A lone cysteine sat on a helix at one side of the binding site, near a short, valine-rich strand. The target was a TerB family tellurite resistance protein from Polyangiales.

Target sequence: MNLSKASFLALAAIGWVDGSLQKPEATGLLRAAKEAGVTGADLAEVEKATQNKIALDAVDVSGLSTWDQVVTYALASWLASVDGVVSSDEHESLGKLGDKLGLDKALRTRAATAANDIACLPEGGRPERFDFQKLIARLKEKLPQVASPRAAT

Starting minibinder, 89 residues: QKKIYKIYVVLLEGNIILNYFAGGKPQTIKVKRKNKKELEEIKKELKKILEKENPPYYLEEDDDSIAIFVESKKVAKELAEKAIKKLKR

Co-folded model of the target and the binder:
């Protein structure tokens, strides 16, 4: 499964909304980027975004497929609500992200519910241990017509 | 900045899972041998509380789940307690 750096830059921007990106969240974000195939200069850019604040307005997501847009929103939804509490600023920023990605309400709901399902798992509340592959699998179950085939393993 | 509390109820693989915030951290309760009818009953009861209390809130709902995001810790506790009570019947 391959996502662009844009997805992870957007995720970092959501993580910075409350003024800081916590170390477990930065670790989980970087691990997910590596699992998604982000390498080289792109991965270095994502890493810089975990160390220095980035604003959502600075992120160009125009090249993302509909599937990548859905995965991006799901990850951001998970990050914002993983501890069971969402700030009003995070809620507003998720709305702006959804608008920026061009996602309609139905797609946002499906993405967010997939993220919430994964948050219910034993490790789902630990950003550094977040199971990215289970999120992808759950999204395929909820949105089979949007999902592109992914190679097993 | 206001805090918005998440109450999440989902039917997965014949189990209902409740995820909520209490005691300063996320909490999870899983109850086996549940079905769609029982989920819908929980959804209805939670919506009755929202209608009665009329807090600032929003929902993310699909066929198998409901997520309630509410700006009142008191109402969030009431919602979680109702869901727990229904799950243990």
């Amino acid at each position: 499964m391959n996502l662009s750096k844009a997805s992870f830059l957007a995720l970092a921007a959501i993580g910075w909304v409350d003024g800081s990106l916590q170390k477990p969240e930065a670790t989980g974000l970087l691990r997910a980027a590596k699992e998604a195939g982000v390498t080289g200069a792109d991965l270095a850019e994502v890493e810089k975004a975990t160390q220095n604040k980035i604003a959502l307005d600075a992120v160009d997501v125009s090249g993302l497929s509909t599937w990548d847009q859905v995965v991006t929103y799901a990850l951001a939804s998970w990050l914002a609500s993983v501890d069971g509490v969402v700030s009003s600023d995070e809620h507003e920023s998720l709305g702006k992200l959804g608008d920026k990605l061009g996602l309609d309400k139905a797609l946002r709901t499906r993405a967010a519910t997939a993220a919430n399902d994964i948050a219910c798992l034993p490790e789902g509340g630990r950003p550094e241990r977040f199971d990215f592959q289970k999120l992808i699998a759950r999204l395929k179950e909820k949105l089979p017509q949007v999902a592109s085939p992914r190679a097993a393993t | 900045q206001k805090k918005i509390y998440k109450i999440y109820v989902v039917l997965l693989e014949g189990n209902i899972i409740l995820n909520y915030f209490a005691g300063g951290k996320p909490q999870t309760i899983k109850v086996k041998r549940k079905n769609k009818k029982e989920l819908e009953e929980i959804k209805k009861e939670l919506k009755k509380i929202l209608e009665k209390e009329n807090p600032p809130y929003y929902l993310e709902e699909d066929d198998d789940s409901i997520a309630i995001f509410v700006e009142s810790k008191k109402v969030a506790k009431e919602l979680a307690e109702k869901a727990i009570k229904k799950l243990k019947r």

All structures and effects of edits described here were computed rather than measured.

The binder's first strand paired with the backbone of target G84 and V86, while other side chains of its sheet reached the helix bearing target T113, N116 and C120. Each variant was built on the best design so far, called the template.

Bearing K2P, Y5A, F21L and F69H, the binder was predicted to bind far less strongly. In the template, binder K2 had made a backbone hydrogen bond to target S88, and the three aromatic rings had covered target V85 and V86. The variant could not be placed reliably. Proline's backbone restrictions and thinner hydrophobic cover were both plausible causes, and the edits were dropped.

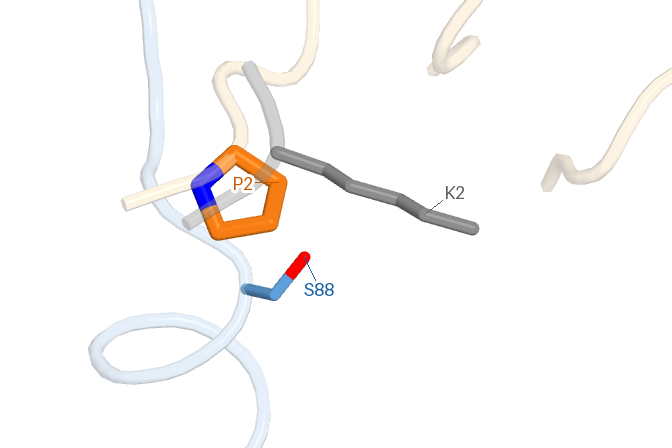
Binder K2P beside target S88, with the old side chain gray, the new one orange and the target blue. Here and below, any dashes link polar atoms that lie close in one sampled model; only those that persist from model to model count as bonds in the text.

Computationally, the variant carrying I4L, Y5I, F21Y and E60R bound unfavorably compared with the template. On the first strand, L4 kept the backbone bond to target V86 but stopped packing against it, and I5 only grazed target V85. Y21 lay against target G84 and V85, and R60 reached T109 and A112, but binder Y58 lost its hydrogen bond to target H91. A looser first strand may have outweighed the gains.

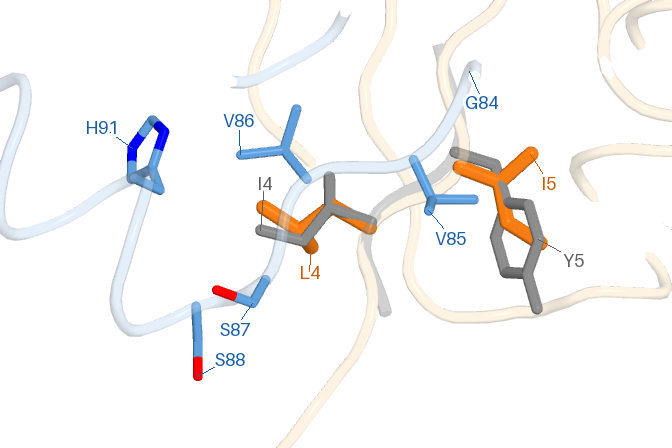
Binder I4L and Y5I along target G84 to S88 and H91.

The prediction for N19E with F69I was that they greatly weakened binding. Binder N19, on the second strand, had rested against target C120, and F69, on the fifth, against target V86. With no trustworthy pose, the new negative charge and the missing ring remained equally suspect.

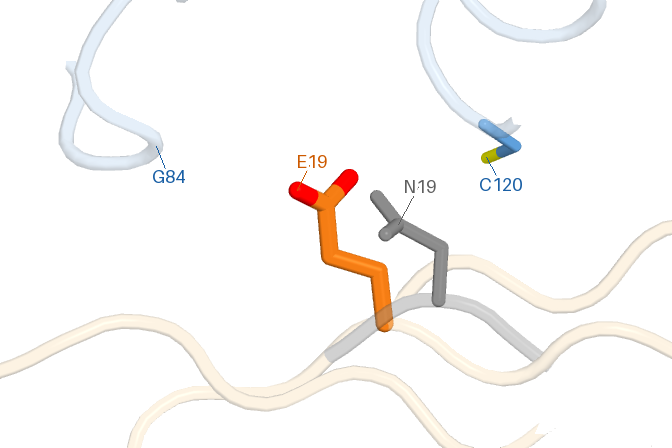
Binder N19E near target G84 and C120.

K6M alone sent predicted affinity down. The first-strand lysine had hydrogen-bonded to target S81 and N116. Methionine kept the backbone bond and packing with target G84, but its side chain had no donor to replace the amine. Losing those polar links probably explained the drop, and the template stayed as it was.

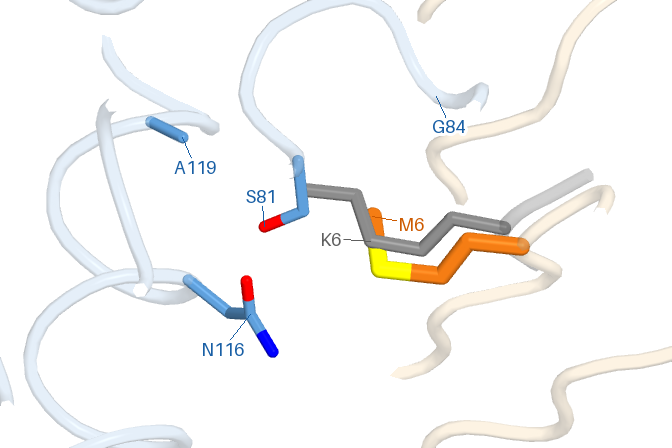
Binder K6M among target S81, G84, N116 and A119.

Edited by K6L, Y8F, N19D and L59K, the binder was expected to bind much less strongly. No dependable complex emerged. The edits removed the K6 amine and the hydroxyl of Y8, which had hydrogen-bonded to target T113 and D117, and put an acid where N19 had met target C120. Binder L59 had made no steady target contact, so any effect there may have come through the fold.

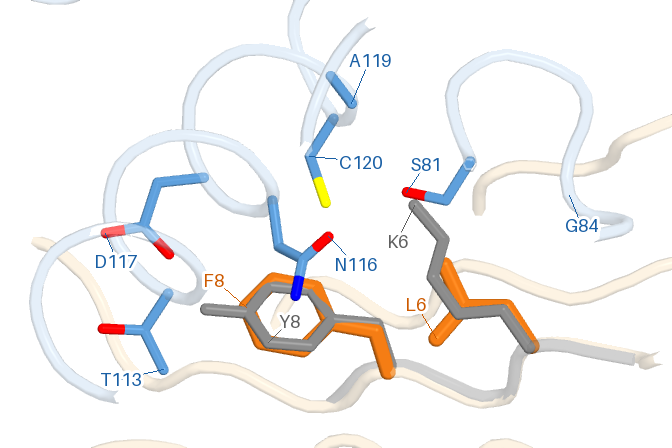
Binder Y8F and K6L laid onto the earlier design's pose, near target S81, G84, T113, N116, D117 and C120.

The modelled interaction of the K2D, F21W, A67I and F69Y variant lost strength against the template. W21 lay on target G84 and V85, Y69 stayed on V86, and fifth-strand I67 added packing against T113 and N116. In the binder's opening loop, however, D2 lost the backbone bond to target S88. That loss may have outweighed the added contacts, though no edit was isolated.

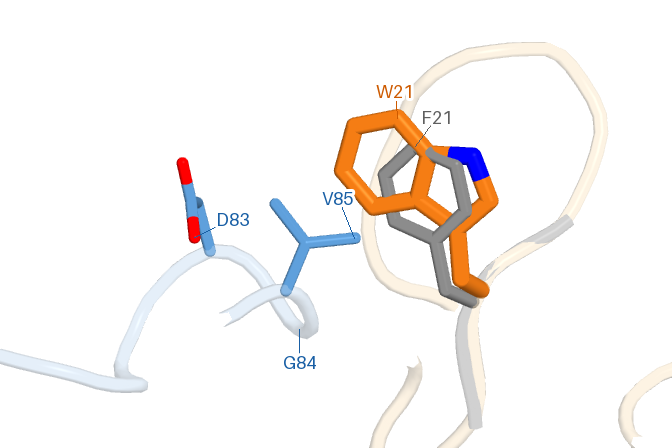
Binder F21W over target D83, G84 and V85.

With K3N and Y5G, the binder was predicted to hold the target far more weakly. Both original side chains had leaned on target V85 from the first strand, and the variant found no convincing placement. Glycine and asparagine are poor strand formers, so the pair may have unsettled the pairing strand as well as uncovering the valine.

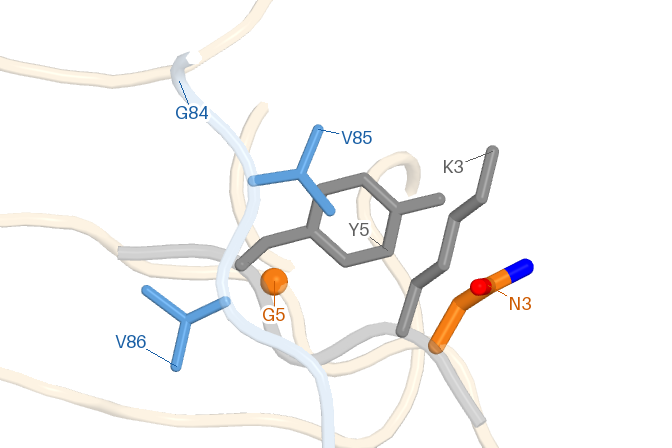
Binder K3N and Y5G beside target G84, V85 and V86.

In the computation, the binder carrying N19R bound favorably compared with the template. Asparagine had simply rested on target C120. Arginine kept that contact, added packing against target A119, and hydrogen-bonded to the backbones of V82 and A119. Its length and donor-rich tip apparently suited these carbonyl oxygens, bridging the target's loop and helix. This variant became the template.

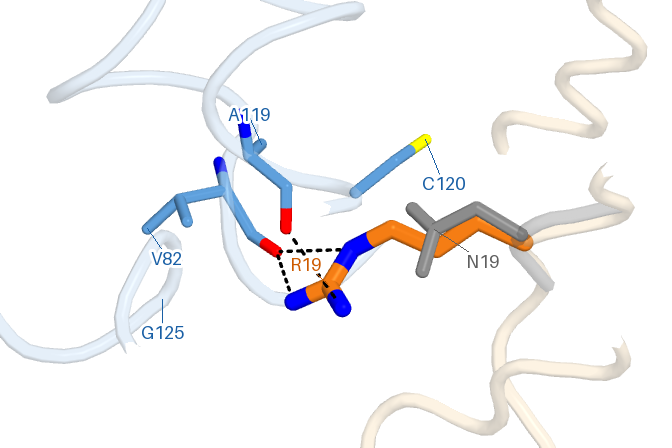
Binder N19R among target V82, A119, C120 and G125.

K6M together with F21Y was predicted to strengthen binding. M6 again gave up the lysine's side-chain hydrogen bonds, but now lay against target N116 as well as G84. Second-strand Y21 covered target G84 and V85, as phenylalanine had. Elsewhere, binder Q1 gained a hydrogen bond to target D18, and binder D62 a salt bridge to target R110. Since K6M alone had hurt, the difference presumably involved Y21, the presence of R19, or both. Both edits were carried forward.

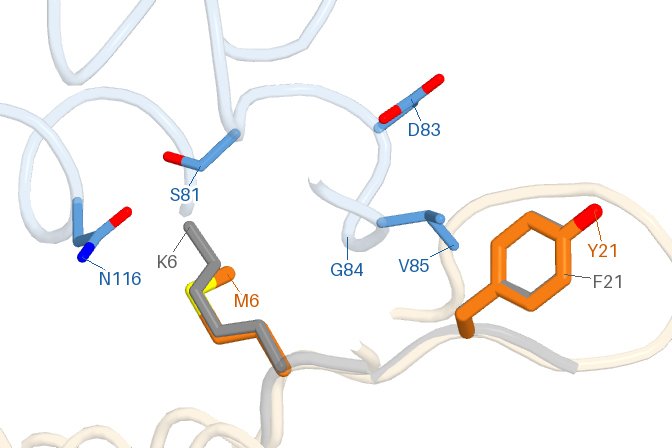
Binder K6M and F21Y near target S81, D83, G84, V85 and N116.

For I17V, P26S, E60R and F69I, computed affinity fell steeply. V17 still touched target C120, and R60 met T109 and A112, but S26 only brushed target D83 and I69 no longer reached V86. Binder M6 also lost its backbone bond to target G84. The combination seemed to loosen the hold on the target's strand and adjoining loop.

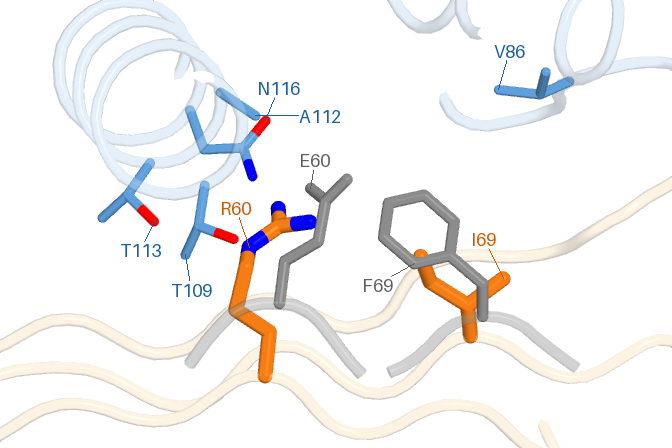
Binder E60R and F69I with target V86, T109, A112, T113 and N116.

Once edited by I4Q, Y21M, P26F and Y58Q, the binder was expected to bind far less strongly. Binder I4 and Y58 had shared target H91, while Y21 and P26 had covered target D83 to V85. The new pose was too uncertain to read. Flexible glutamines may have replaced the packing around H91 poorly, but the other two edits could also have contributed.

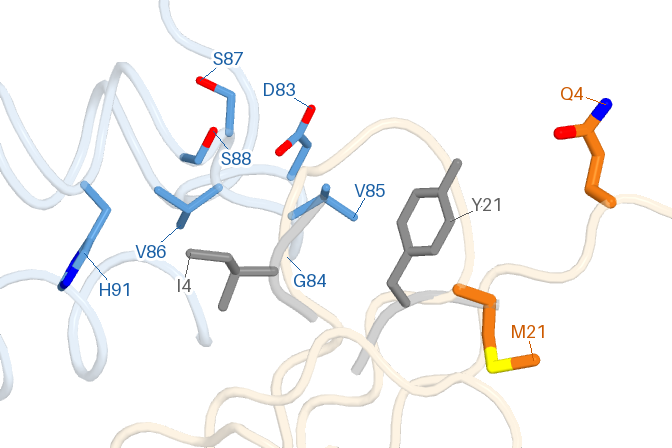
Binder I4Q and Y21M laid onto the earlier design's pose, along target D83 to S88 and H91.

The predicted interaction of the Q1E, K2E, R19L and D62E variant lost much of the template's strength. E1 gave up the hydrogen bonds to target D18, S87 and D89, plausibly repelled by the two acids. L19 still met target C120 but could not supply arginine's hydrogen bonds. E2 retained its link to target S88, and E62 its salt bridges, though not the hydrogen bond to T113. The pairing of binder M6 with target G84 also broke.

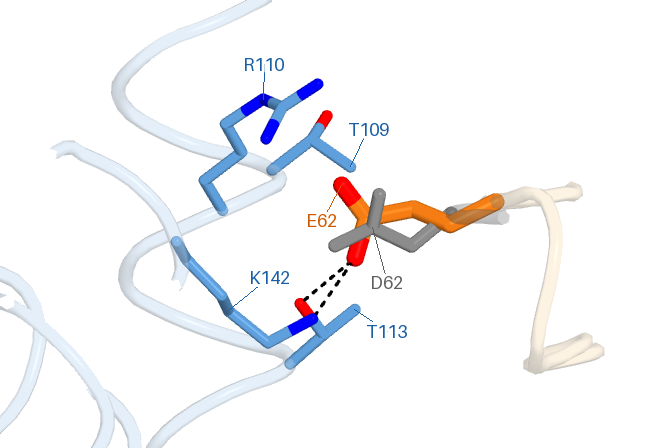
Binder D62E beside target T109, R110, T113 and K142.

Bearing Y5F, R19S, E60A and A67R, the binder had far weaker predicted binding. Its position on the target was unresolved. Serine was probably too short to span target V82 and A119 as R19 had. Binder Y5 had also touched target V85, and E60 and A67 had skimmed the target helix, so the cause could not be narrowed to one position.

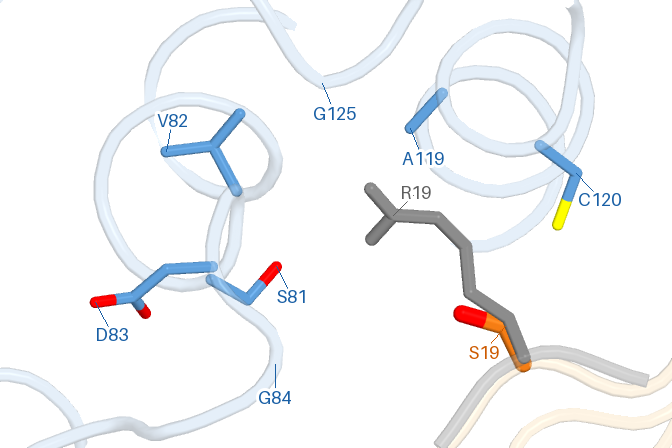
Binder R19S near target S81 to G84, A119, C120 and G125.

Computationally, the binder carrying only R19E compared very unfavorably with the template. No reliable pose remained, but this single edit showed how much the position mattered. Glutamate could not donate hydrogen bonds to the carbonyls of target V82 and A119, and its negative charge probably sat badly among those oxygens.

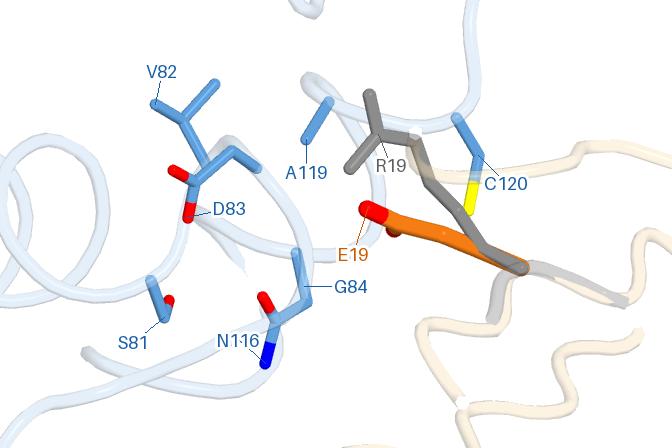
Binder R19E laid onto the earlier design's pose, near target S81 to G84, N116, A119 and C120.

The prediction for Q1N, P26A, T28V and E60M was that they strengthened binding. N1 hydrogen-bonded to target S88 and the D89 backbone, replacing glutamine's links to D18, S87 and D89. Third-strand A26 gained a backbone bond to target D83, plausibly through the amide hydrogen that proline lacks. Fourth-strand M60 settled on target A112, where glutamate had hardly made contact, while V28 remained marginal to C120. Binder R19 also reached the target S81 backbone, although binder D62 lost its bridge to R110. No single edit could take the credit, and all four entered the template.

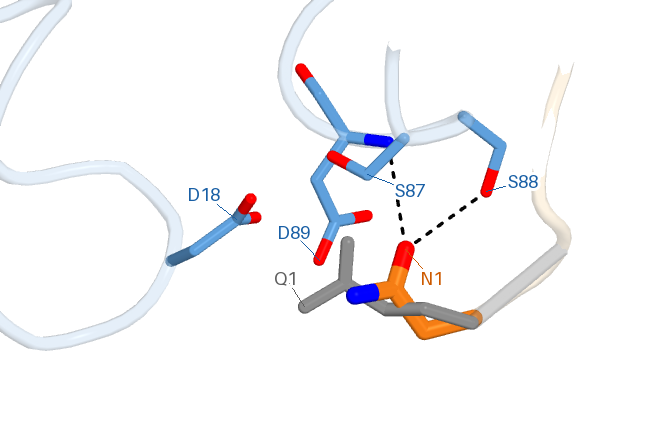
Binder Q1N beside target D18, S87, S88 and D89.

L12M with K30Q sent predicted affinity sharply down. First-strand L12 had rested against target D117, whereas third-strand K30 had no lasting target contact. That made L12M the likelier cause, but the variant gave no credible pose, and the old contacts did not explain so large a loss.

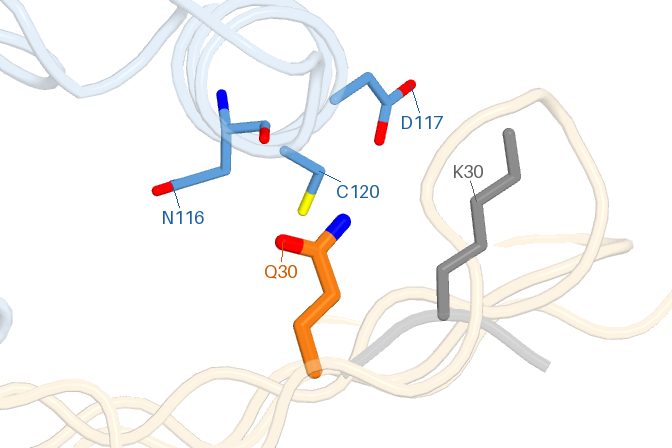
Binder K30Q laid onto the earlier design's pose, with target N116, D117 and C120.

Edited by N1K, K25E, M60L and D62S, the binder was expected to bind much more weakly. K1 traded hydrogen bonds for a salt bridge to target D89, E25 placed an acid near target D83, and L60 touched T109 instead of A112. Fourth-strand S62 lost aspartate's hydrogen bond to target T113 and salt bridge to K142. Binder D64 picked up K142, but Y8 stopped packing against T113, so a poorer grip on the helix was one plausible explanation.

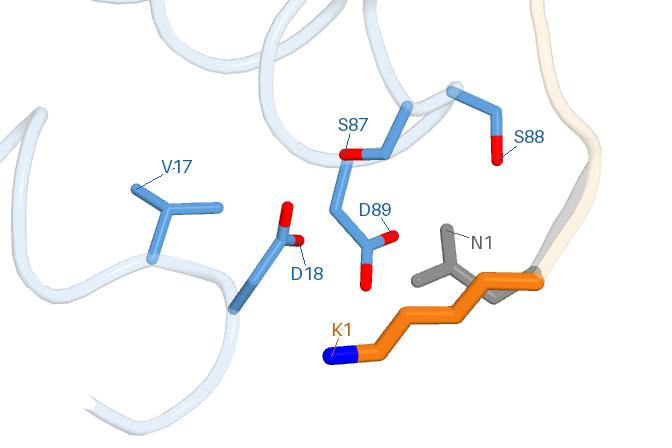
Binder N1K among target V17, D18, S87, S88 and D89.

The modelled interaction of the K30Q and R89Q variant kept about the strength of the template, which was retained. Neither binder position made steady contact with the target before or after. The tolerance of K30Q here suggested that L12M had driven the earlier loss.

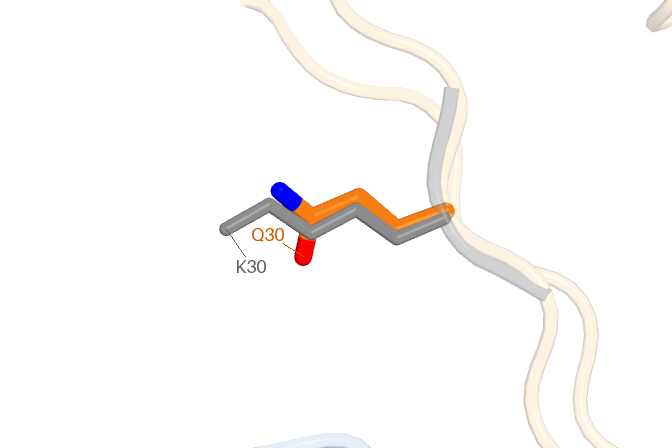
Binder K30Q, with no target residue close enough to be drawn.

The best design carried Q1N, K6M, N19R, F21Y, P26A, T28V and E60M. Its interface was modelled with confidence, and its predicted binding was far better than that of the starting design.

Final sequence: NKKIYMIYVVLLEGNIILRYYAGGKAQVIKVKRKNKKELEEIKKELKKILEKENPPYYLMEDDDSIAIFVESKKVAKELAEKAIKKLKR

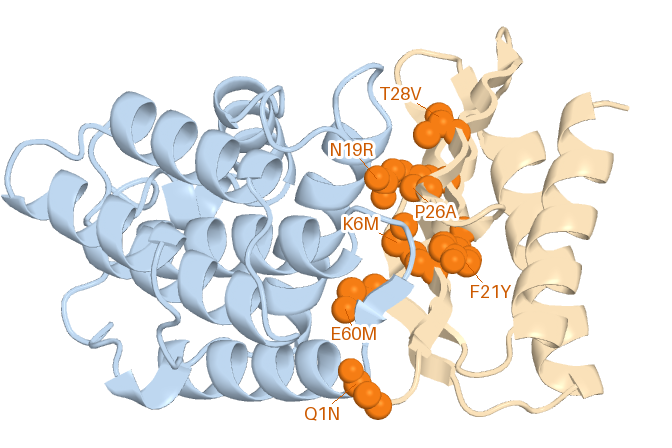
The whole final complex, with the target pale blue, the binder pale orange and side chains that differ from the start as orange spheres.

The predictions favored a binder that paired backbone to backbone with target D83, G84, V86 and S88, through binder positions 26, 6, 4 and 2 respectively. Around that pairing, they favored bulky, largely hydrophobic cover for target V85, V86 and H91, supplied by binder I4 and aromatic rings at 5, 21, 58 and 69. The clearest single preference was arginine at binder 19, a long hydrogen-bond donor lying across target C120 and reaching nearby carbonyls. Along the target helix, the best design kept binder Y8, L12 and I17 for packing, with the Y8 hydroxyl and acidic D62 supplying polar links.

Methionine at binder 6 was favored only alongside R19 and Y21, and neutral N1, small A26 and hydrophobic M60 only as part of a group. The predictions argued most directly against an acid at 19. With less certainty, because the edits came in combinations, they also disfavored acids at the binder's first two positions, removing the rings at 5 or 69, and replacing L12 or D62.